# Mutating a nanobody against Thermotogae glutaredoxin 2

The surface this nanobody covers on glutaredoxin 2 from Thermotogae takes in a helix and adjoining loop, an exposed strand, and a largely hydrophobic helical face near the C-terminus.

Target: MKAFYFKNKSCSVCKAFFPKFLEICYEYNIPYEIVEVTENQEKSAQLLVFTVPTIIFLDEEGKEVKRFAQYFGTNEIRNFLDRYFTILDQKSGRR

Starting nanobody: QVQLVESGGGLVQPGGSLRLSCAASGFTISTYIVAWFRQAPGKEREGVSWLSADGGKRTYVDSVKDRFTISRHNANNTVYLQMNMLKPEDTAIYYCAAVADYSGDDYTEVEKYWGQGTQVTVSS

A model of the two together, with the target as the first chain:
Amino acid sequence: MKAFYFKNKSCSVCKAFFPKFLEICYEYNIPYEIVEVTENQEKSAQLLVFTVPTIIFLDEEGKEVKRFAQYFGTNEIRNFLDRYFTILDQKSGRR
Amino acid sequence: QVQLVESGGGLVQPGGSLRLSCAASGFTISTYIVAWFRQAPGKEREGVSWLSADGGKRTYVDSVKDRFTISRHNANNTVYLQMNMLKPEDTAIYYCAAVADYSGDDYTEVEKYWGQGTQVTVSS
Repeated sequence: MKAFYFKNKSCSVCKAFFPKFLEICYEYNIPYEIVEVTENQEKSAQLLVFTVPTIIFLDEEGKEVKRFAQYFGTNEIRNFLDRYFTILDQKSGRR
Repeated sequence: QVQLVESGGGLVQPGGSLRLSCAASGFTISTYIVAWFRQAPGKEREGVSWLSADGGKRTYVDSVKDRFTISRHNANNTVYLQMNMLKPEDTAIYYCAAVADYSGDDYTEVEKYWGQGTQVTVSS
């Protein structure tokens, strides 16, 4: 799994939430990439990133499996990750 | 077949209005995040407006706030962009897009769709 954190330089919410995002990525051993939207407009458009902060989670094949935009917190992200890895273990164990 | 088809573009004078439509077929638009993007000549594609999947949250880029309104009409499976007080700077190809915020029970891949675009030209 890989995560993108989309931000811009003027976004105070992005600055405040970023440490929480890093803590979650550390907790779940998720590699991440930071994307400055004003410097990456076409990439942001192709991924349909419109607001900041936005978090996108990709699977091992680089496919987007979840995004968080606008009103979200750490609880929503942790609940998603817990569910995702549970499903992933079930698919591996049931094959 | 899954499609998004934009319509309602055209030539309009500064200060005028246009209503863009984005008709979805092959899927139900009411369960998707929907957005409008635009690409002016020689520029990268930029976000204009988006609407959350539940329809409760609308967002606009600062340059179009109070002039543009995004809406979704679930009965017609269509997204609209009402554009008022148009300026020459609004001249662009406008694209409709849809993205699921959840890939279902097994989290396989989030579906994303793009329209073909409709030209808006604001000129005297």

All structures and binding effects here are computed, and only experiments could confirm them. Numbering runs sequentially along each chain, not by an antibody scheme. Mutated residues are the nanobody's, and the partners they touch are the target's. Each round starts from the best design so far.

## Round 1: glycine in place of Asp105, threonine in place of Val110

In CDR3, Asp105 grazes Ile87, while Val110 rests against Glu64 and Val65 and pairs backbones with Glu64. The variant is expected to fall short of the starting design. No reliable pose emerges; a polar threonine may suit that packing site less well.

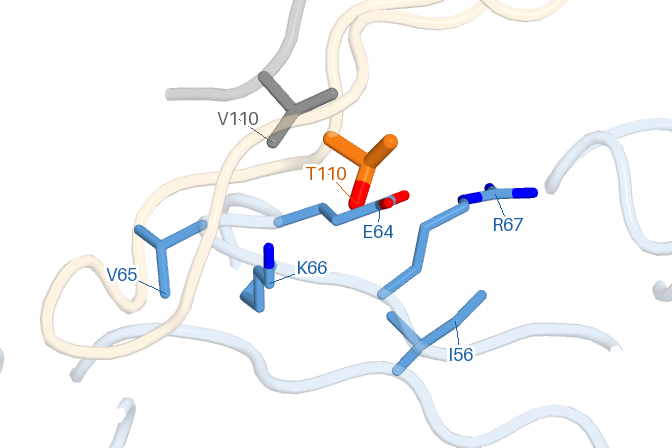
Threonine in place of Val110, overlaid on the earlier pose near target Glu64 and Val65 (old side chain gray, new orange, target blue). Each close-up shows one of several predicted models, with close polar atoms joined by dashes; the text goes by what most predictions agree on, which may be fewer bonds.

## Round 2: glycine in place of Ala97, alanine in place of Asp105, phenylalanine in place of Tyr107

Within CDR3, Ala97 contacts Leu48, Asp105 grazes Ile87, and Tyr107 lies against Phe80, Arg83, Tyr84 and Ile87. This variant is predicted to bind more avidly and becomes the best design so far. Phe107 adds Val65, while Gly97 and Ala105 make only light contact. Shedding polar groups may suit this greasy patch.

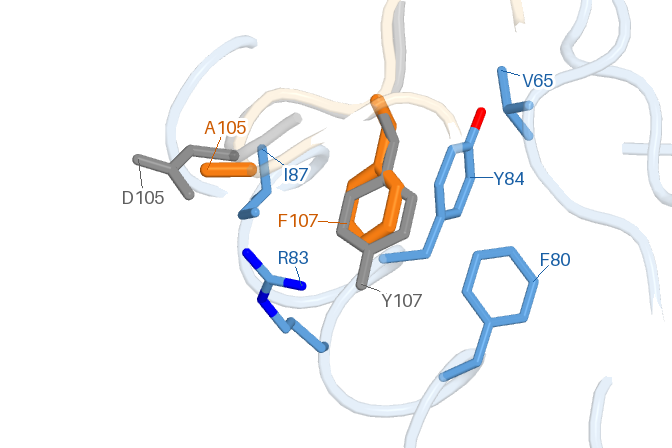
Phe107 and Ala105 with target Val65, Phe80, Arg83, Tyr84 and Ile87.

## Round 3: asparagine in place of Asp54, serine in place of Gly97, tyrosine in place of Phe107

Asp54 in CDR2 brushes Gln70, Gly97 brushes Leu48, and Phe107 occupies the hydrophobic patch. The variant shows sharply reduced predicted binding, with no dependable pose. The starting design accommodates Tyr107, so its return seems an incomplete explanation.

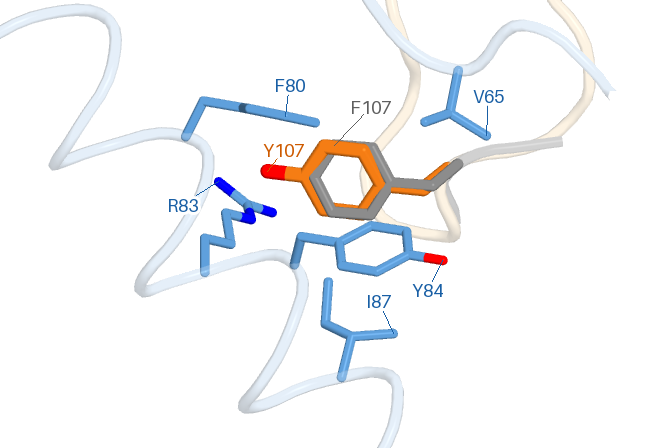
Tyrosine in place of Phe107, with target Val65, Phe80 and Tyr84.

## Round 4: arginine in place of Tyr102, phenylalanine in place of Thr108

In CDR3, Tyr102 skims Val65 and Lys66, and Thr108 skims Glu64 and Val65. According to the model, the pair increases binding, so both carry forward. Arg102 finds no stable partner, but Phe108 joins the hydrophobic patch, plausibly burying more of it. Nanobody Asp101 gains a salt bridge to Lys66, while Ser103 and Phe107 lose Val65.

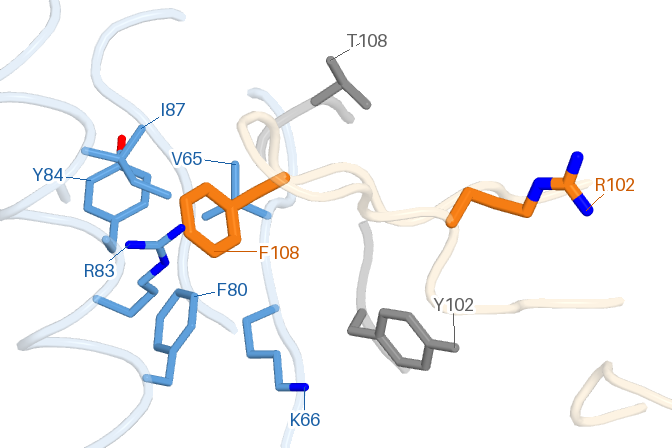
Phe108 and Arg102 with target Val65, Lys66, Phe80 and Tyr84.

## Round 5: glutamine in place of Ala100, glycine in place of Phe108, proline in place of Glu109

Along CDR3, Ala100 has no lasting contact, Phe108 covers the patch, and Glu109 grazes Glu64 and Val65. The variant is expected to surpass the best design so far and replaces it. Gly108 pairs backbones with Val65, and the backbones of nanobody Arg102 and Gly104 hydrogen-bond to Lys66. Gln100 and Pro109 touch little, so a better loop shape may outweigh the lost ring.

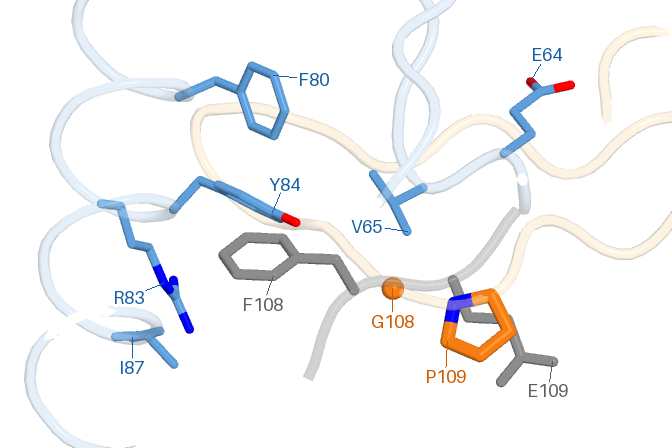
Gly108 and Pro109 with target Glu64, Val65 and Phe80.

## Round 6: asparagine in place of both Lys57 and Val99

Lys57 in CDR2 leans on Tyr71, and Val99 in CDR3 on Leu48 and Arg67. This variant is predicted to bind far less avidly, and it has no credible pose. Short, polar asparagine may replace those packing surfaces poorly.

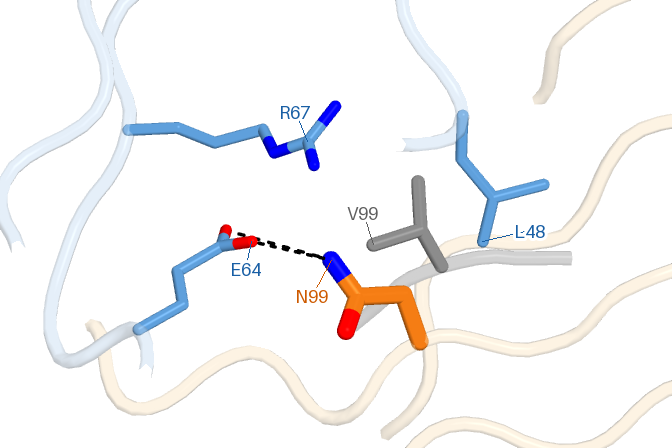
Asparagine in place of Val99, with target Leu48, Glu64 and Arg67.

## Round 7: lysine in place of Trp50, methionine in place of Lys57

In CDR2, Trp50 covers Phe50, Thr51 and Gln70, and Lys57 meets Tyr71. Predicted binding is essentially unchanged, and neither mutation is kept. Lys50 retains Phe50 and hydrogen-bonds to Thr51, while Met57 spans Gln70 and Tyr71, perhaps compensating for the missing ring.

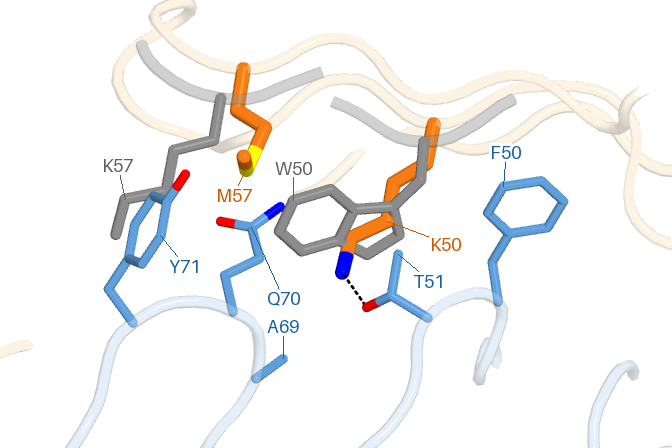
Lys50 and Met57 with target Phe50, Thr51, Gln70 and Tyr71.

## Round 8: tyrosine in place of Arg102

Arg102 hydrogen-bonds to Lys66 through its backbone. According to the model, tyrosine increases binding, and it is kept. The same bond persists, so contacts don't explain the gain. Removing a positive charge near Lys66 may help.

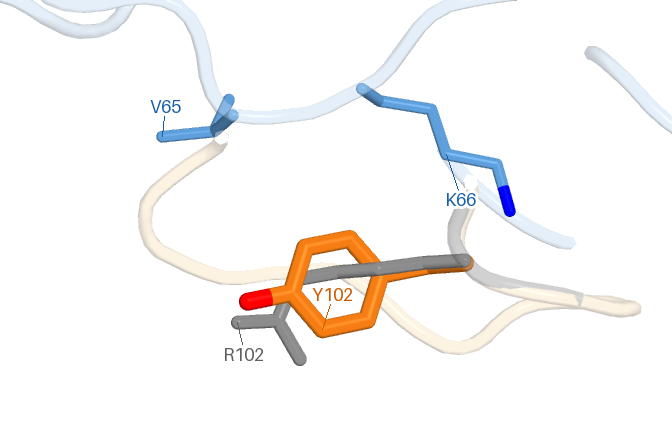
Tyrosine in place of Arg102, with target Val65 and Lys66.

## Round 9: threonine in place of Trp50, lysine in place of Gly97, valine in place of Phe107

Trp50 covers Phe50, Thr51 and Gln70, Gly97 skims Leu48, and Phe107 fills the patch. The variant is expected to fall far short, with no trustworthy pose. Losing both rings could cost packing, and lysine may crowd position 97.

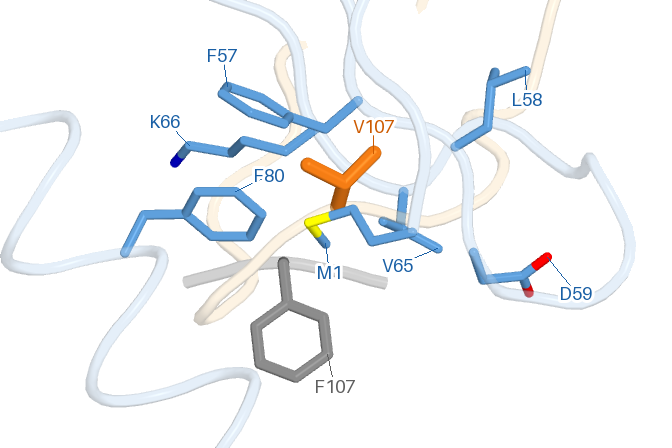
Valine in place of Phe107, overlaid on the earlier pose near target Val65, Lys66 and Phe80.

## Round 10: phenylalanine in place of Lys57, valine in place of Thr59, glutamate in place of Gly97

Lys57 now only brushes Gln70 and Tyr71, its CDR2 neighbor Thr59 contacts Phe50, and Gly97 borders Leu48. This variant is computed to bind much less avidly, and its placement is uncertain. A charge beside leucine is one suspect.

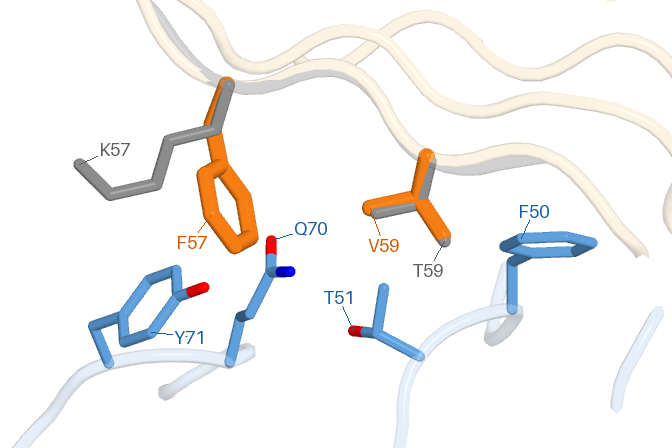
Val59 and Phe57, overlaid on the earlier pose near target Phe50 and Tyr71.

## Round 11: leucine in place of Ser103

Ser103 in CDR3 just reaches Lys66. The variant shows about the same predicted binding, so serine stays. Leucine makes equally slight contact, suggesting this side chain contributes little.

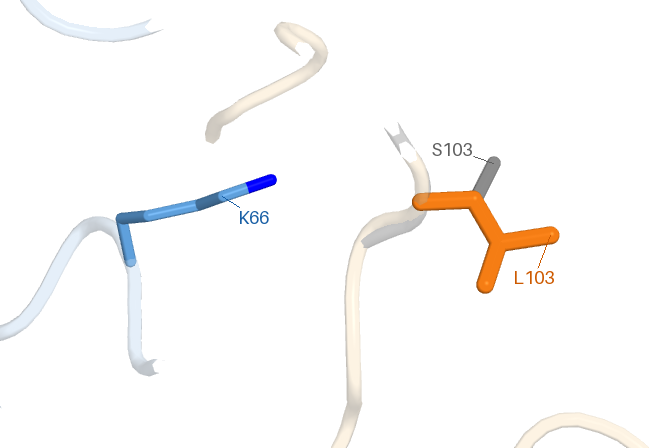
Leucine in place of Ser103, with target Lys66.

## Round 12: glutamine in place of Val99, tyrosine in place of Phe107, leucine in place of Gly108

Val99 contacts Leu48 and Arg67, Phe107 fills the patch, and Gly108 pairs with Val65. According to the model, binding decreases greatly. Gln99 hydrogen-bonds to Glu64 and Tyr107 to Arg83, but the backbone bonds from nanobody positions 102, 104 and 108 vanish. The new bonds apparently cannot repay that loss.

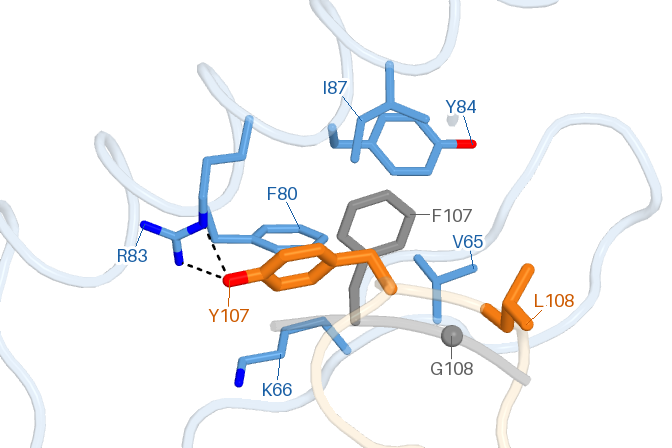
Tyr107 and Leu108 with target Val65, Lys66 and Arg83.

## Round 13: leucine in place of Thr59, tyrosine in place of Gly104, glutamate in place of Asp106

Thr59 touches Phe50, while the CDR3 backbone at Gly104 and Asp106 bonds to Lys66. The variant is expected to fall well short. Leu59 adds Thr51 and Glu106 forms a salt bridge with Arg83, but both Lys66 bonds disappear, suggesting a distorted loop.

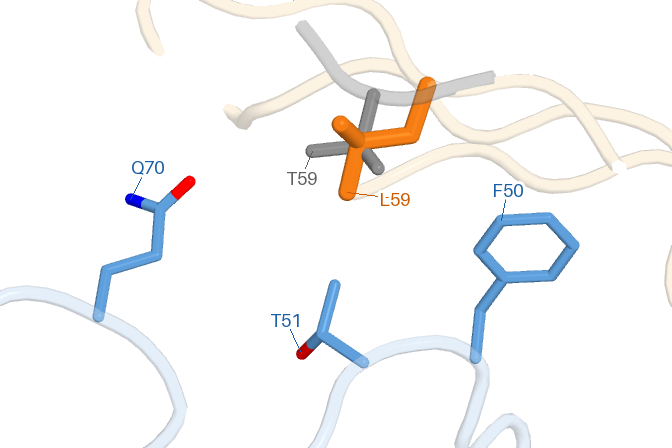
Leucine in place of Thr59, with target Phe50, Thr51 and Gln70.

## Round 14: aspartate in place of both Gly97 and Ser103, threonine in place of Gly104

Gly97 skims Leu48, Ser103 skims Lys66, and Gly104 bonds to Lys66. This variant is predicted to bind far less avidly, with no settled pose. Either glycine may occupy a spot unsuited to larger residues.

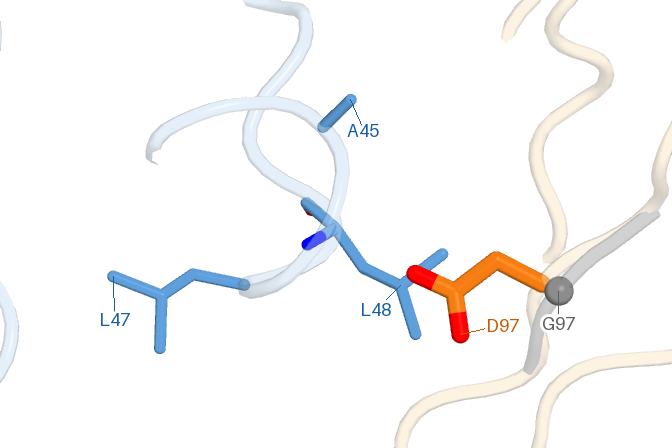
Aspartate in place of Gly97, overlaid on the earlier pose near target Ala45, Leu47 and Leu48.

## Round 15: tyrosine in place of Gly97, leucine in place of Asp106, phenylalanine in place of Lys112

Gly97 borders Leu48 and Asp106 bonds to Lys66. Lys112 in CDR3 lies against Leu47 and Leu48 and forms a salt bridge with Glu64, despite nearby Arg67. Predicted binding drops steeply, leaving no convincing pose. Crowding and loss of the salt bridge are both plausible causes.

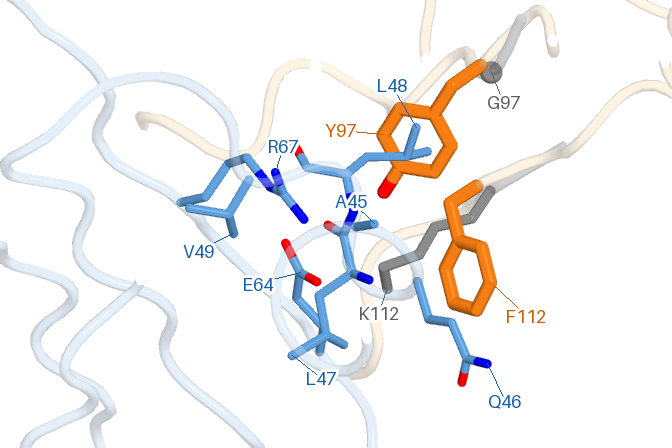
Phe112 and Tyr97, overlaid on the earlier pose near target Leu48, Glu64 and Arg67.

## Round 16: methionine in place of Tyr102, lysine in place of Ala105

Tyr102 bonds to Lys66, and Ala105 nestles against Asn79 and Arg83. According to the model, binding decreases greatly. The Lys105 backbone bonds to Lys66, but nanobody positions 102 and 104 no longer do. Repulsion from Arg83 may displace the loop.

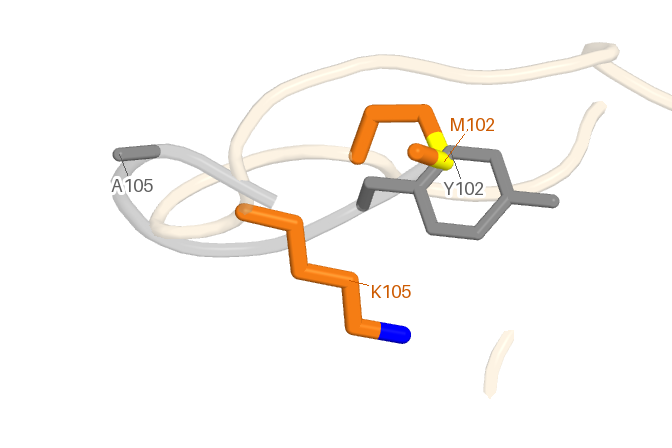
Lys105 and Met102, with the old binder overlaid on the new pose and no target residue near enough to draw.

## Round 17: tryptophan in place of Tyr102, asparagine in place of Phe107, threonine in place of Lys112

Tyr102 bonds to Lys66, Phe107 fills the patch, and Lys112 pairs with Glu64. The variant is expected to fall far short and yields no reliable pose. Removing a hydrophobic anchor and a salt bridge together is probably costly.

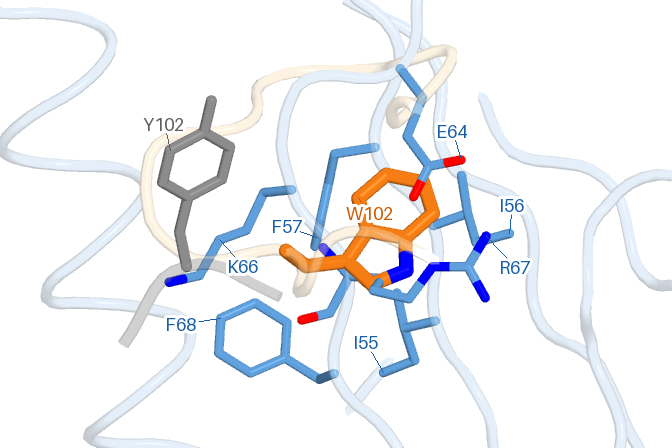
Tryptophan in place of Tyr102, overlaid on the earlier pose near target Glu64, Lys66 and Arg67.

## Round 18: glutamate in place of Ala105, tyrosine in place of Phe107, aspartate in place of Lys112

Ala105 meets Asn79 and Arg83, Phe107 occupies the patch, and Lys112 pairs with Glu64. This variant is computed to bind much less avidly, and its position is unresolved. Asp112 could repel Glu64, though the other mutations may share the blame.

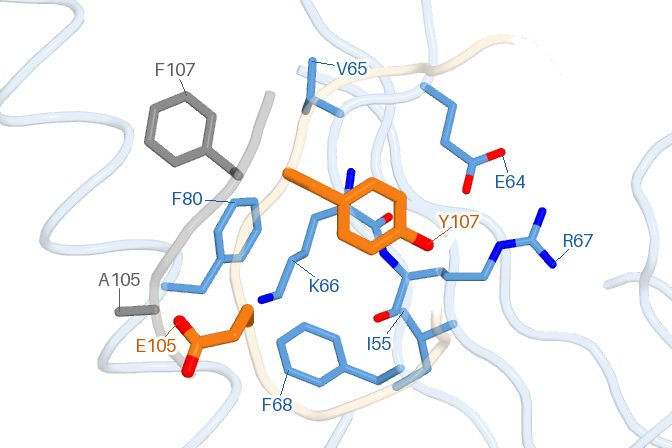
Tyr107 and Glu105, overlaid on the earlier pose near target Val65, Lys66 and Phe80.

## Round 19: tyrosine in place of Val99

Val99 sits against Leu48 and Arg67. The variant shows reduced predicted binding, so valine stays. Tyrosine keeps both partners, leaving the drop unexplained by contacts; its ring may simply fit less well.

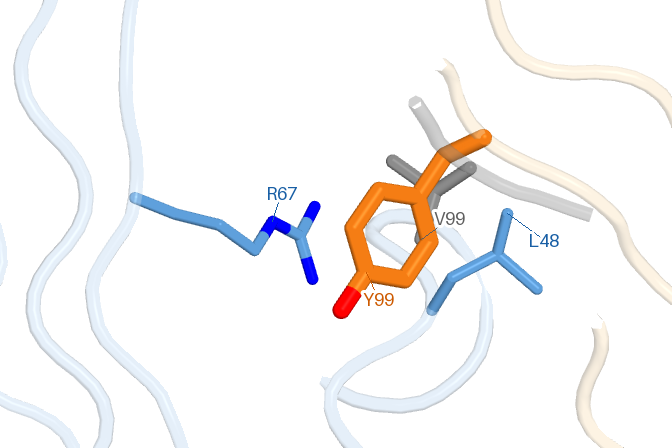
Tyrosine in place of Val99, with target Leu48 and Arg67.

## The final design

The best design overall comes from round 8. It differs from the start at Gly97, Gln100, Ala105, Phe107, Gly108 and Pro109, and is predicted to bind far better, with a confidently modelled interface.

Final nanobody: QVQLVESGGGLVQPGGSLRLSCAASGFTISTYIVAWFRQAPGKEREGVSWLSADGGKRTYVDSVKDRFTISRHNANNTVYLQMNMLKPEDTAIYYCGAVQDYSGADFGPVEKYWGQGTQVTVSS

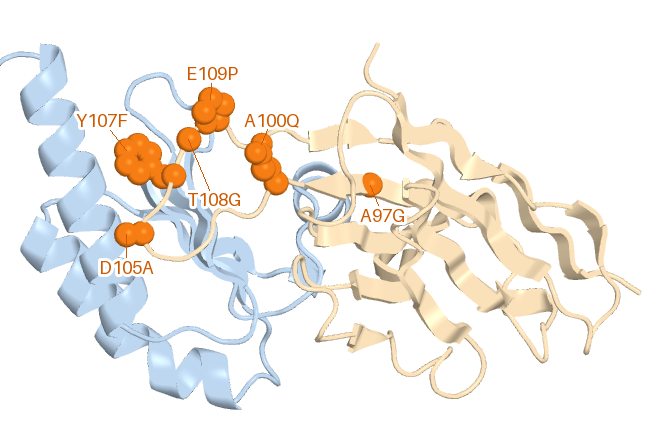
The final complex, with the target pale blue, the nanobody pale orange and mutated side chains as orange spheres.

## What this target wants

The predictions favor phenylalanine at nanobody position 107, against target Val65, Phe80, Arg83, Tyr84 and Ile87, with a small alanine at 105. They also favor a CDR3 whose backbone grips the target strand: positions 102, 104 and 106 bond to Lys66, while 108 and 110 pair with Val65 and Glu64. Glycines at 104 and 108 appear to support that shape, and tyrosine beats arginine at 102.

Around target Leu48, the favored arrangement is a tiny residue at 97, compact Val99, the framework rings of Phe37 and Trp114, and Lys112 reaching to Glu64. Position 103 and the CDR2 pair at 50 and 57 show some tolerance.

The predictions disfavor anything larger than alanine at 97, polar or small residues at 107, losing Lys112, and trading backbone bonds for side-chain ones. Those warnings come from combined mutations, so each is an inference.